A binder for this site had to pair up with two kinds of chemistry at once. The target, a DUF2642 domain-containing protein from Alkalihalobacillus, presented strands rich in valine, isoleucine and methionine, with acidic residues, amides and exposed loop backbone alongside. Nonpolar surface favors close cover, whereas polar groups that give up their water need new hydrogen-bond partners. The binding effects described here are plausible, but they and the structures were computed, not measured.

Target sequence: MTNRTKSRYASVADPFLLNRLHVSVGKNLIVQTKKDTLRGILVDVQPNLIVLCHYDEMVSVHLNQIIAILPQ

Starting nanobody: QVQLVETGGGLVQPGGSLRLSCTASGFIFSYPFATWYRQAPGKQRELVAVIFTANDRTNYTDSVRGRFTISRDNTKNMVYLQMNSLKPEDTAVYYCNVSPGPSWGQGTQVTVSS

Structure prediction before any mutation:
Amino acid sequence: MTNRTKSRYASVADPFLLNRLHVSVGKNLIVQTKKDTLRGILVDVQPNLIVLCHYDEMVSVHLNQIIAILPQ
Amino acid sequence: QVQLVETGGGLVQPGGSLRLSCTASGFIFSYPFATWYRQAPGKQRELVAVIFTANDRTNYTDSVRGRFTISRDNTKNMVYLQMNSLKPEDTAVYYCNVSPGPSWGQGTQVTVSS
């Protein structure tokens, strides 16, 4: 029956990643990168990057640095 | 259907100021945030500023922080971008967006040149 896991976006290997990101605009996400874990509200999705807002910060994250994206 | 019209662009010398306006029309009574983007020729669109509608909190990309101010008037469905201390690298077509929404206007050209 089933191994259920929380919803998780694959990195650049997922052919539906951009579409799943587009439907997540306005939502708070946890983004695991090669260097660290970031969180924030997703405010922009472009073919090669996303932008998160967290408090006073606006941070661009290139898709090639992303290991995983989790909705919060 | 939401329609967006950007105005206020123009030619200005370095160090100058411009105020951009975004008029949104149609049924938009609730949206989580509004944004200004810019796109220079041959470059990727860049998100410049965000204003969240619940608390009017704002965020800016580092290159404009302290020089640009996003604001809105929710009674008139207006979003503004005050741009001070303009630099040549601010030259671009500026677009607003009321998110989440697919609608884009034609943009307004800002040119900063001596």

Residues are numbered sequentially along each chain, not by an antibody scheme. In the starting model, the binder's Phe33 (CDR1), Leu47 (framework), Val50 and Phe52 (both CDR2) surrounded target Val43. Binder Asn59 and Arg57, also in CDR2, met the target loop around Tyr55. From the framework, Tyr37, Gln44, Arg45 and Arg65 supplied hydrogen bonds. Each variant was made from, and compared with, the best design so far, called the parent.

## Variant 1: V50F/F52T

In terms of predicted binding, V50F/F52T was a large step backward. In the parent, binder Val50 had rested against target Val43 and Met58, and Phe52 against target Ile41, Val43 and Cys53. The variant could not be placed reliably on the target. Crowding at 50 and lost nonpolar cover at 52 were both plausible causes, but the pair did not separate them.

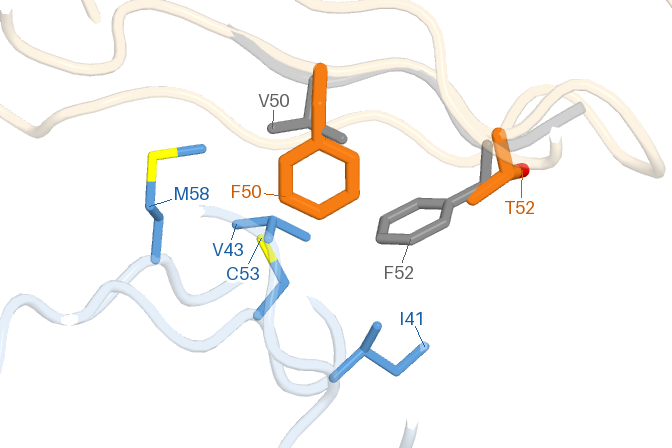
V50F/F52T laid onto the parent's pose near target Ile41, Val43, Cys53 and Met58, with old side chains gray, new ones orange and target residues blue. Here and below, any dashes link polar atoms that lie close in one sampled model; some don't hold up in repeat predictions, and the text doesn't count them.

## Variant 2: P32K

When P32K was introduced, the computed verdict for binding was improvement. Neither proline nor lysine at this CDR1 position touched the target consistently, so the contacts did not explain the gain. Removing proline's backbone constraint may have let the loop settle differently beside binder Phe33. This variant became the parent.

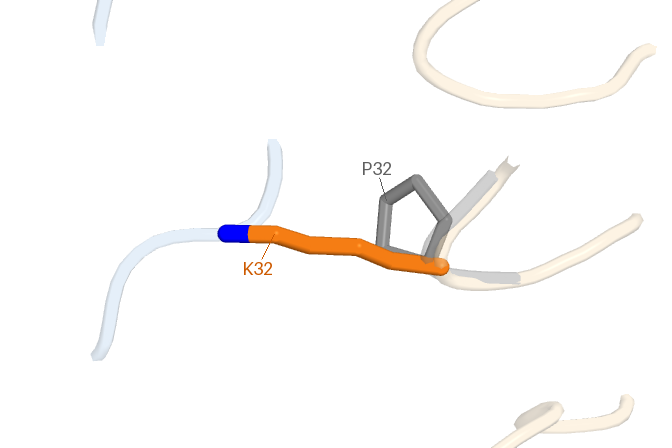
P32K, with no target residue close enough to be drawn.

## Variant 3: V50M

The V50M variant's predicted grip on the target was far looser than before. Binder Val50 had sat against target Val43, and with methionine there the model found no dependable binding arrangement. Both residues are nonpolar, which suggested that shape mattered: this spot appeared to suit a short, branched side chain better than a long, flexible one.

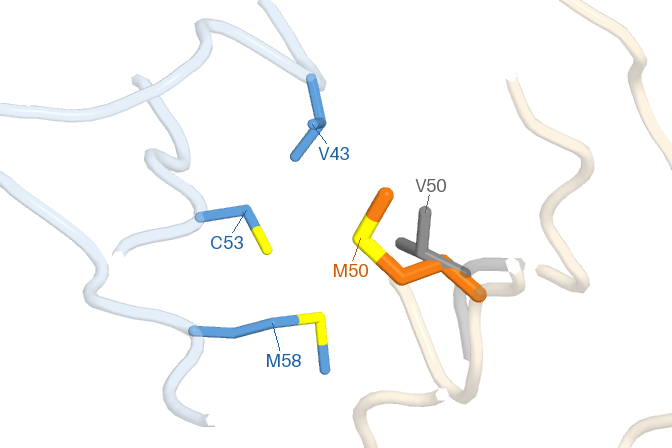
V50M beside target Val43, Cys53 and Met58.

## Variant 4: F29S

For modelled binding, F29S was an improvement over the parent. Neither side chain at this CDR1 position made a lasting target contact. Elsewhere, binder Leu47 gained contact with target Val51, and binder Arg65 recovered the hydrogen bond to the target's Asp56 backbone seen in the starting design. The benefit therefore looked indirect, perhaps a small shift in how the nanobody sat. F29S joined P32K in the parent.

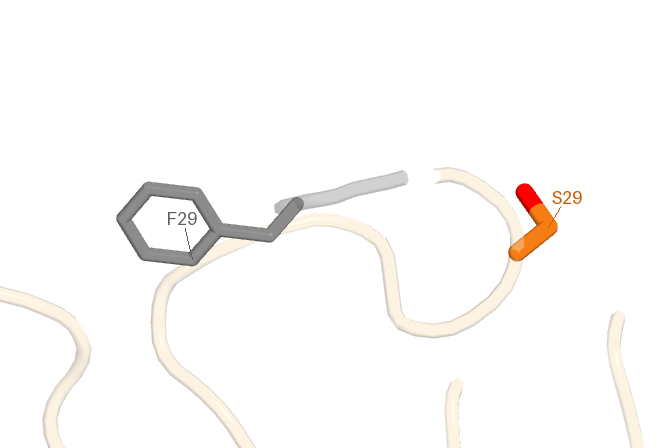
F29S, with the old binder laid onto the new pose and no target residue near enough to be drawn.

## Variant 5: F33V/R57I

With F33V/R57I, the prediction for binding was severe impairment. Binder Phe33 had spanned target Val25 and Val43, while binder Arg57 had leaned on target Tyr55. No trustworthy complex emerged for the variant. Valine probably lacked the reach to bridge the target's valines, although the substitution at 57 could also have contributed.

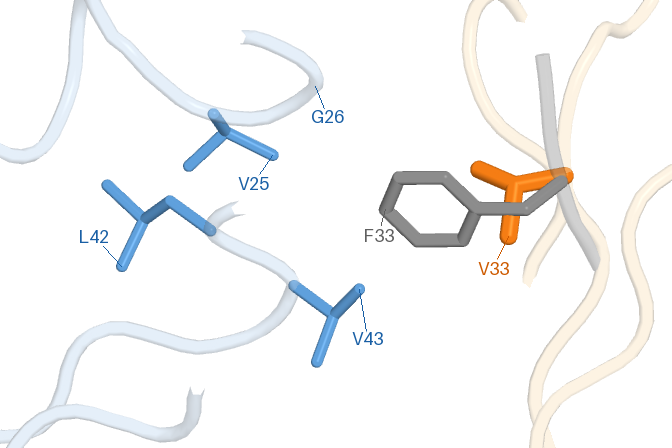
F33V laid onto the parent's pose near target Val25, Gly26, Leu42 and Val43.

## Variant 6: N59M

The N59M variant was predicted to hold the target much more loosely. Binder Asn59 had lain against target Cys53 and Met58 while hydrogen bonding to the backbone of target Tyr55 and Glu57. Methionine kept the Cys53 and Met58 contacts and reached target Asp56, but the hydrogen bonds disappeared. Binder Phe52 also lost target Val43, and binder Arg65 lost its bond to the Asp56 backbone. The amide had apparently anchored this loop in a way that a nonpolar side chain could not.

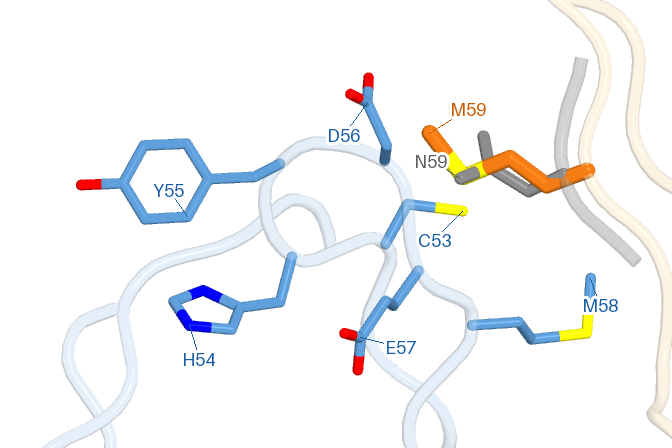
N59M beside the target stretch from Cys53 to Met58.

## Variant 7: K32R

In terms of computed binding, K32R was a step backward. In the current parent, binder Lys32 had come to rest against target Gly26, and arginine traded that contact for a hydrogen bond to the Gly26 backbone. The charge was unchanged, and the contacts gave no clear reason for the decline. A new hydrogen bond did not guarantee a better design.

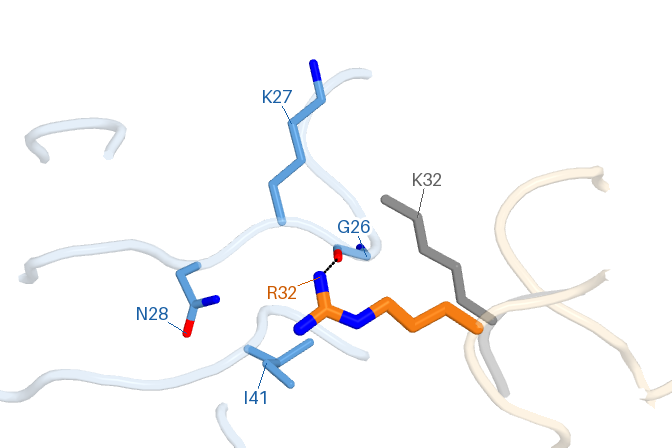
K32R near target Gly26, Lys27, Asn28 and Ile41.

## Variant 8: R57F

Once R57F was introduced, the modelled verdict was a large impairment. Like the binder's arginine, phenylalanine lay against target Tyr55. Binder Arg45 gained a salt bridge with target Asp44 and contact with target Gln46, but binder Leu47 lost target Val51, and binder Val50 lost target Val43 and Met58. The nanobody seemed to have shifted, and gains at the polar edge did not make up for a loosened nonpolar center.

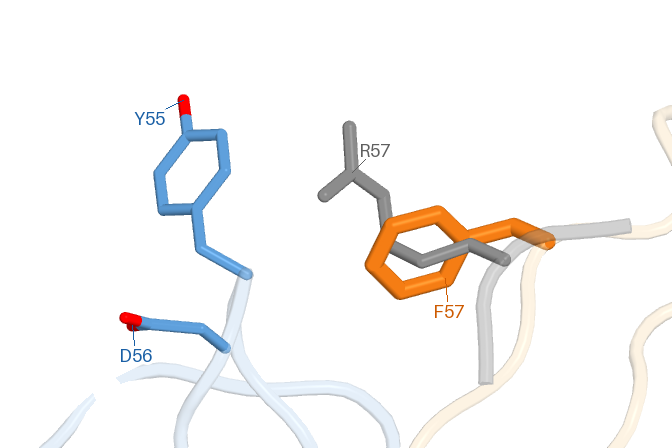
R57F beside target Tyr55 and Asp56.

## Variant 9: F33M

The F33M variant's expected hold on the target was far weaker than the parent's. The contacts of binder Phe33 with target Val25 and Val43 gave way to an uncertain placement of the whole nanobody. Methionine kept the nonpolar character and much of the size, so the flat, rigid ring was probably what the site favored.

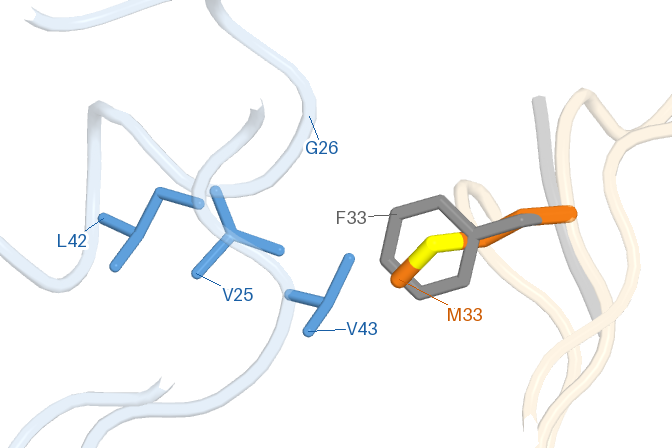
F33M laid onto the parent's pose near target Val25, Gly26, Leu42 and Val43.

## Variant 10: F52G

For predicted binding, F52G fell far behind the parent. Glycine removed the binder ring that had covered target Ile41, Val43 and Cys53, and the model no longer settled on a binding mode. The likely cost was an uncovered nonpolar patch, possibly compounded by a more flexible CDR2.

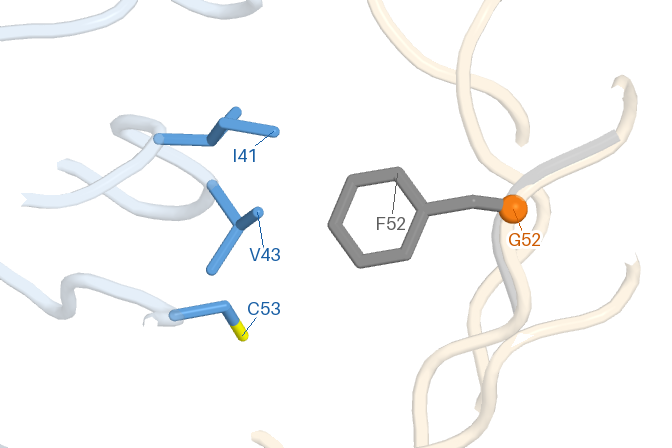
F52G laid onto the parent's pose near target Ile41, Val43 and Cys53.

## Variant 11: F33W/N59Y

With F33W/N59Y in place, the computed result was a sharp loss of binding, and the complex could not be modelled with confidence. Tryptophan enlarged the binder ring that had met target Val25 and Val43. Tyrosine replaced the small binder amide that had bonded to the backbone of target Tyr55 and Glu57. Either could have crowded the interface.

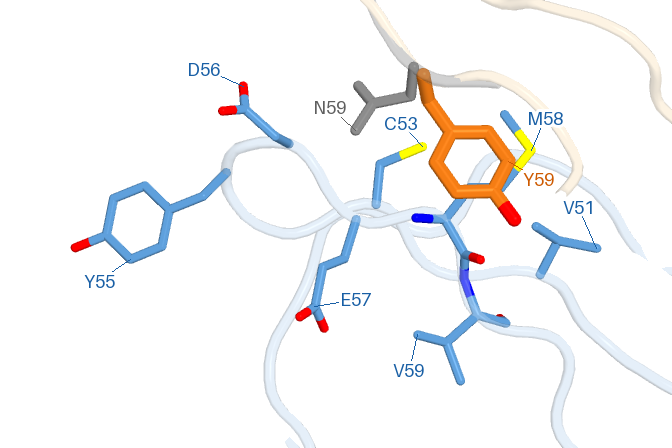
N59Y laid onto the parent's pose near target Cys53, Tyr55, Glu57 and Met58.

## Variant 12: F33Y

The F33Y variant's modelled grip was much looser than before. Only a hydroxyl had been added to the binder ring facing target Val25 and Val43, yet no credible docking remained. That group may have lacked room, or a hydrogen-bond partner among the valines. Together with F33M, this suggested that the position needed phenylalanine's particular shape and nonpolar tip.

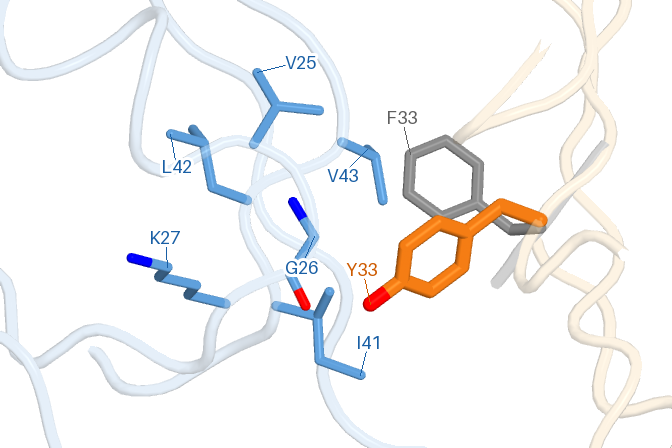
F33Y laid onto the parent's pose near target Val25, Gly26, Ile41 and Val43.

## Variant 13: F52L/N59H

In predicted binding, F52L/N59H was a major setback, leaving the nanobody's position unresolved. Leucine offered less surface than binder Phe52 had spread over target Ile41, Val43 and Cys53. Histidine can form hydrogen bonds, but its ring may not have matched the geometry of binder Asn59 against the target backbone. Neither substitution could be blamed alone.

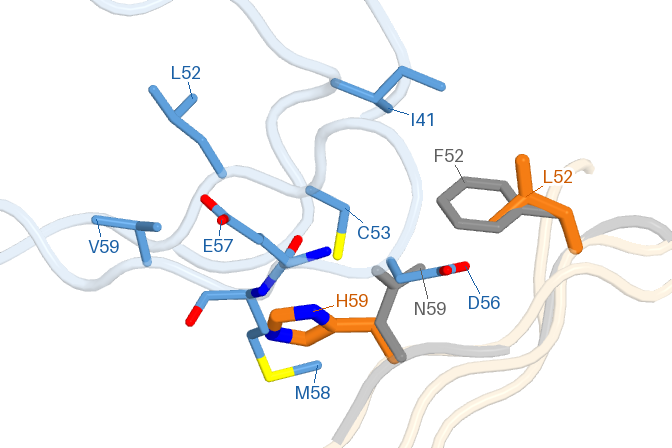
F52L/N59H laid onto the parent's pose near target Ile41, Cys53, Glu57 and Met58.

## Variant 14: R57P

When R57P was introduced, the expected effect on binding was impairment, though milder than with R57F. Proline did not maintain the contact that binder Arg57 had made with target Tyr55, and binder Val50 lost target Val43. That Val50 contact had also vanished with R57F, suggesting that position 57 influenced how the rest of CDR2 was seated.

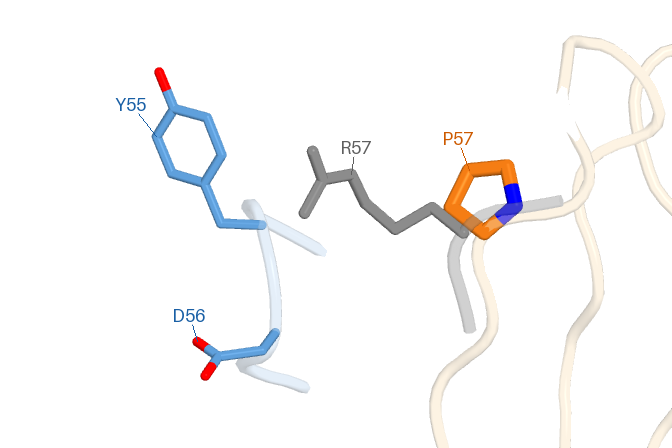
R57P near target Tyr55 and Asp56.

## Variant 15: V50F/F52I

The V50F/F52I variant was computed to grip the target far less tightly. Binder Val50 and Phe52 had jointly covered target Ile41, Val43, Cys53 and Met58, and the variant had no well-defined bound position. Exchanging the places of the aromatic and branched side chains kept the overall composition similar, so their arrangement appeared to matter more than total nonpolar bulk.

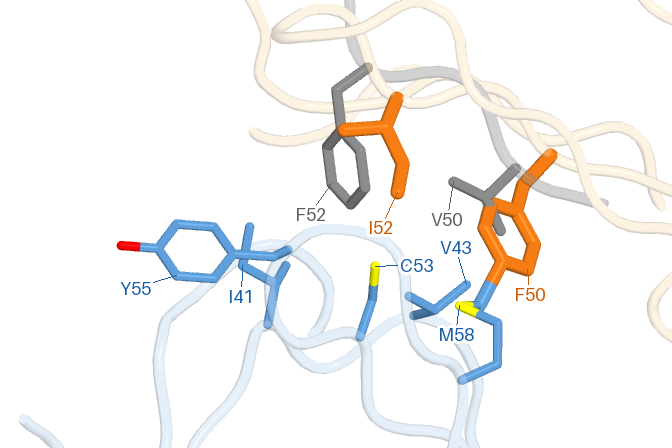
V50F/F52I beside target Ile41, Val43, Cys53, Tyr55 and Met58.

## Variant 16: A34L/S99F

In terms of predicted binding, A34L/S99F was an advance over the parent. Binder Ser99, in CDR3, had only grazed target Val25, whereas phenylalanine lay against both Val25 and Gly26. Glycine's lack of a side chain can leave room for a ring to approach the backbone. Neither alanine nor leucine at position 34, in CDR1, contacted the target steadily. The new ring offered the more visible explanation, but an indirect effect of Leu34 could not be excluded. Both substitutions were kept.

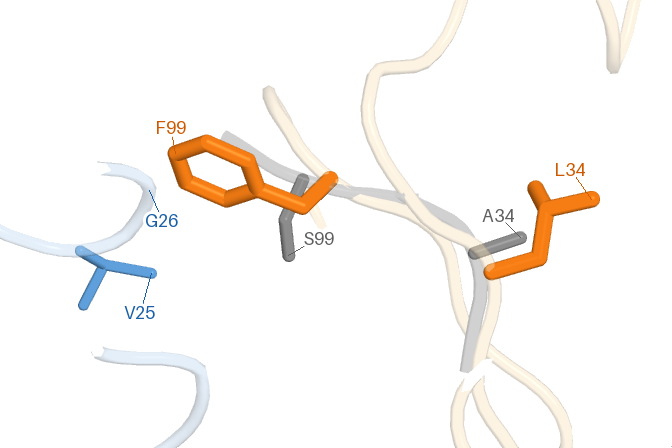
A34L/S99F, with target Val25 and Gly26.

## The resulting design

The best design overall carried F29S/P32K/A34L/S99F. It was predicted to bind far better than the starting nanobody, and its interface was modelled with confidence.

Final sequence: QVQLVETGGGLVQPGGSLRLSCTASGFISSYKFLTWYRQAPGKQRELVAVIFTANDRTNYTDSVRGRFTISRDNTKNMVYLQMNSLKPEDTAVYYCNVFPGPSWGQGTQVTVSS

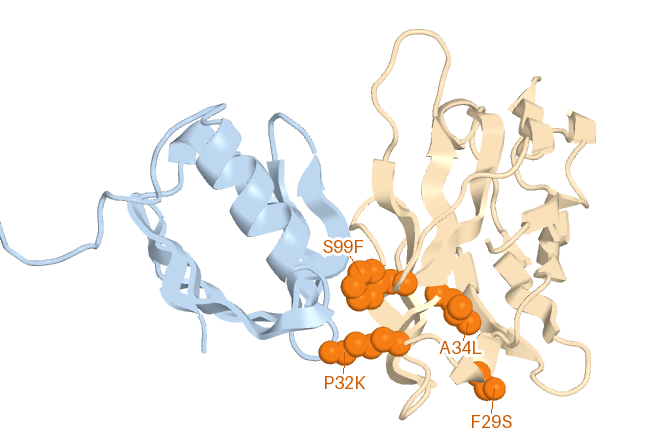
The whole final complex, with the target pale blue, the binder pale orange and the side chains that differ from the start as orange spheres.

## What the target wanted

The predictions favored a closely fitted nonpolar center around target Val43: phenylalanine at binder positions 33 and 52 and a compact valine at 50, with Leu47 alongside. They also favored asparagine at binder position 59, bonded to the backbone of target Tyr55 and Glu57. Arginine was preferred at binder position 57, although it had no steady contact in the final model.

Along the polar edge, binder Tyr37 hydrogen bonded to target Asp44, binder Gln44 to target Gln46 and Asn48, and the binder's Arg45 backbone to target Gln46. These positions, like Leu47, were never varied. The room for predicted gains lay in CDR1 and CDR3, with Lys32 finally bonded to the target's Gly26 backbone, Phe99 covering target Val25 and Gly26, and Ser29 and Leu34 making no steady contact.

The predictions argued against enlarging the binder's Val50, shrinking Phe52, replacing Phe33 even conservatively, or trading the hydrogen bonds of Asn59 for nonpolar bulk.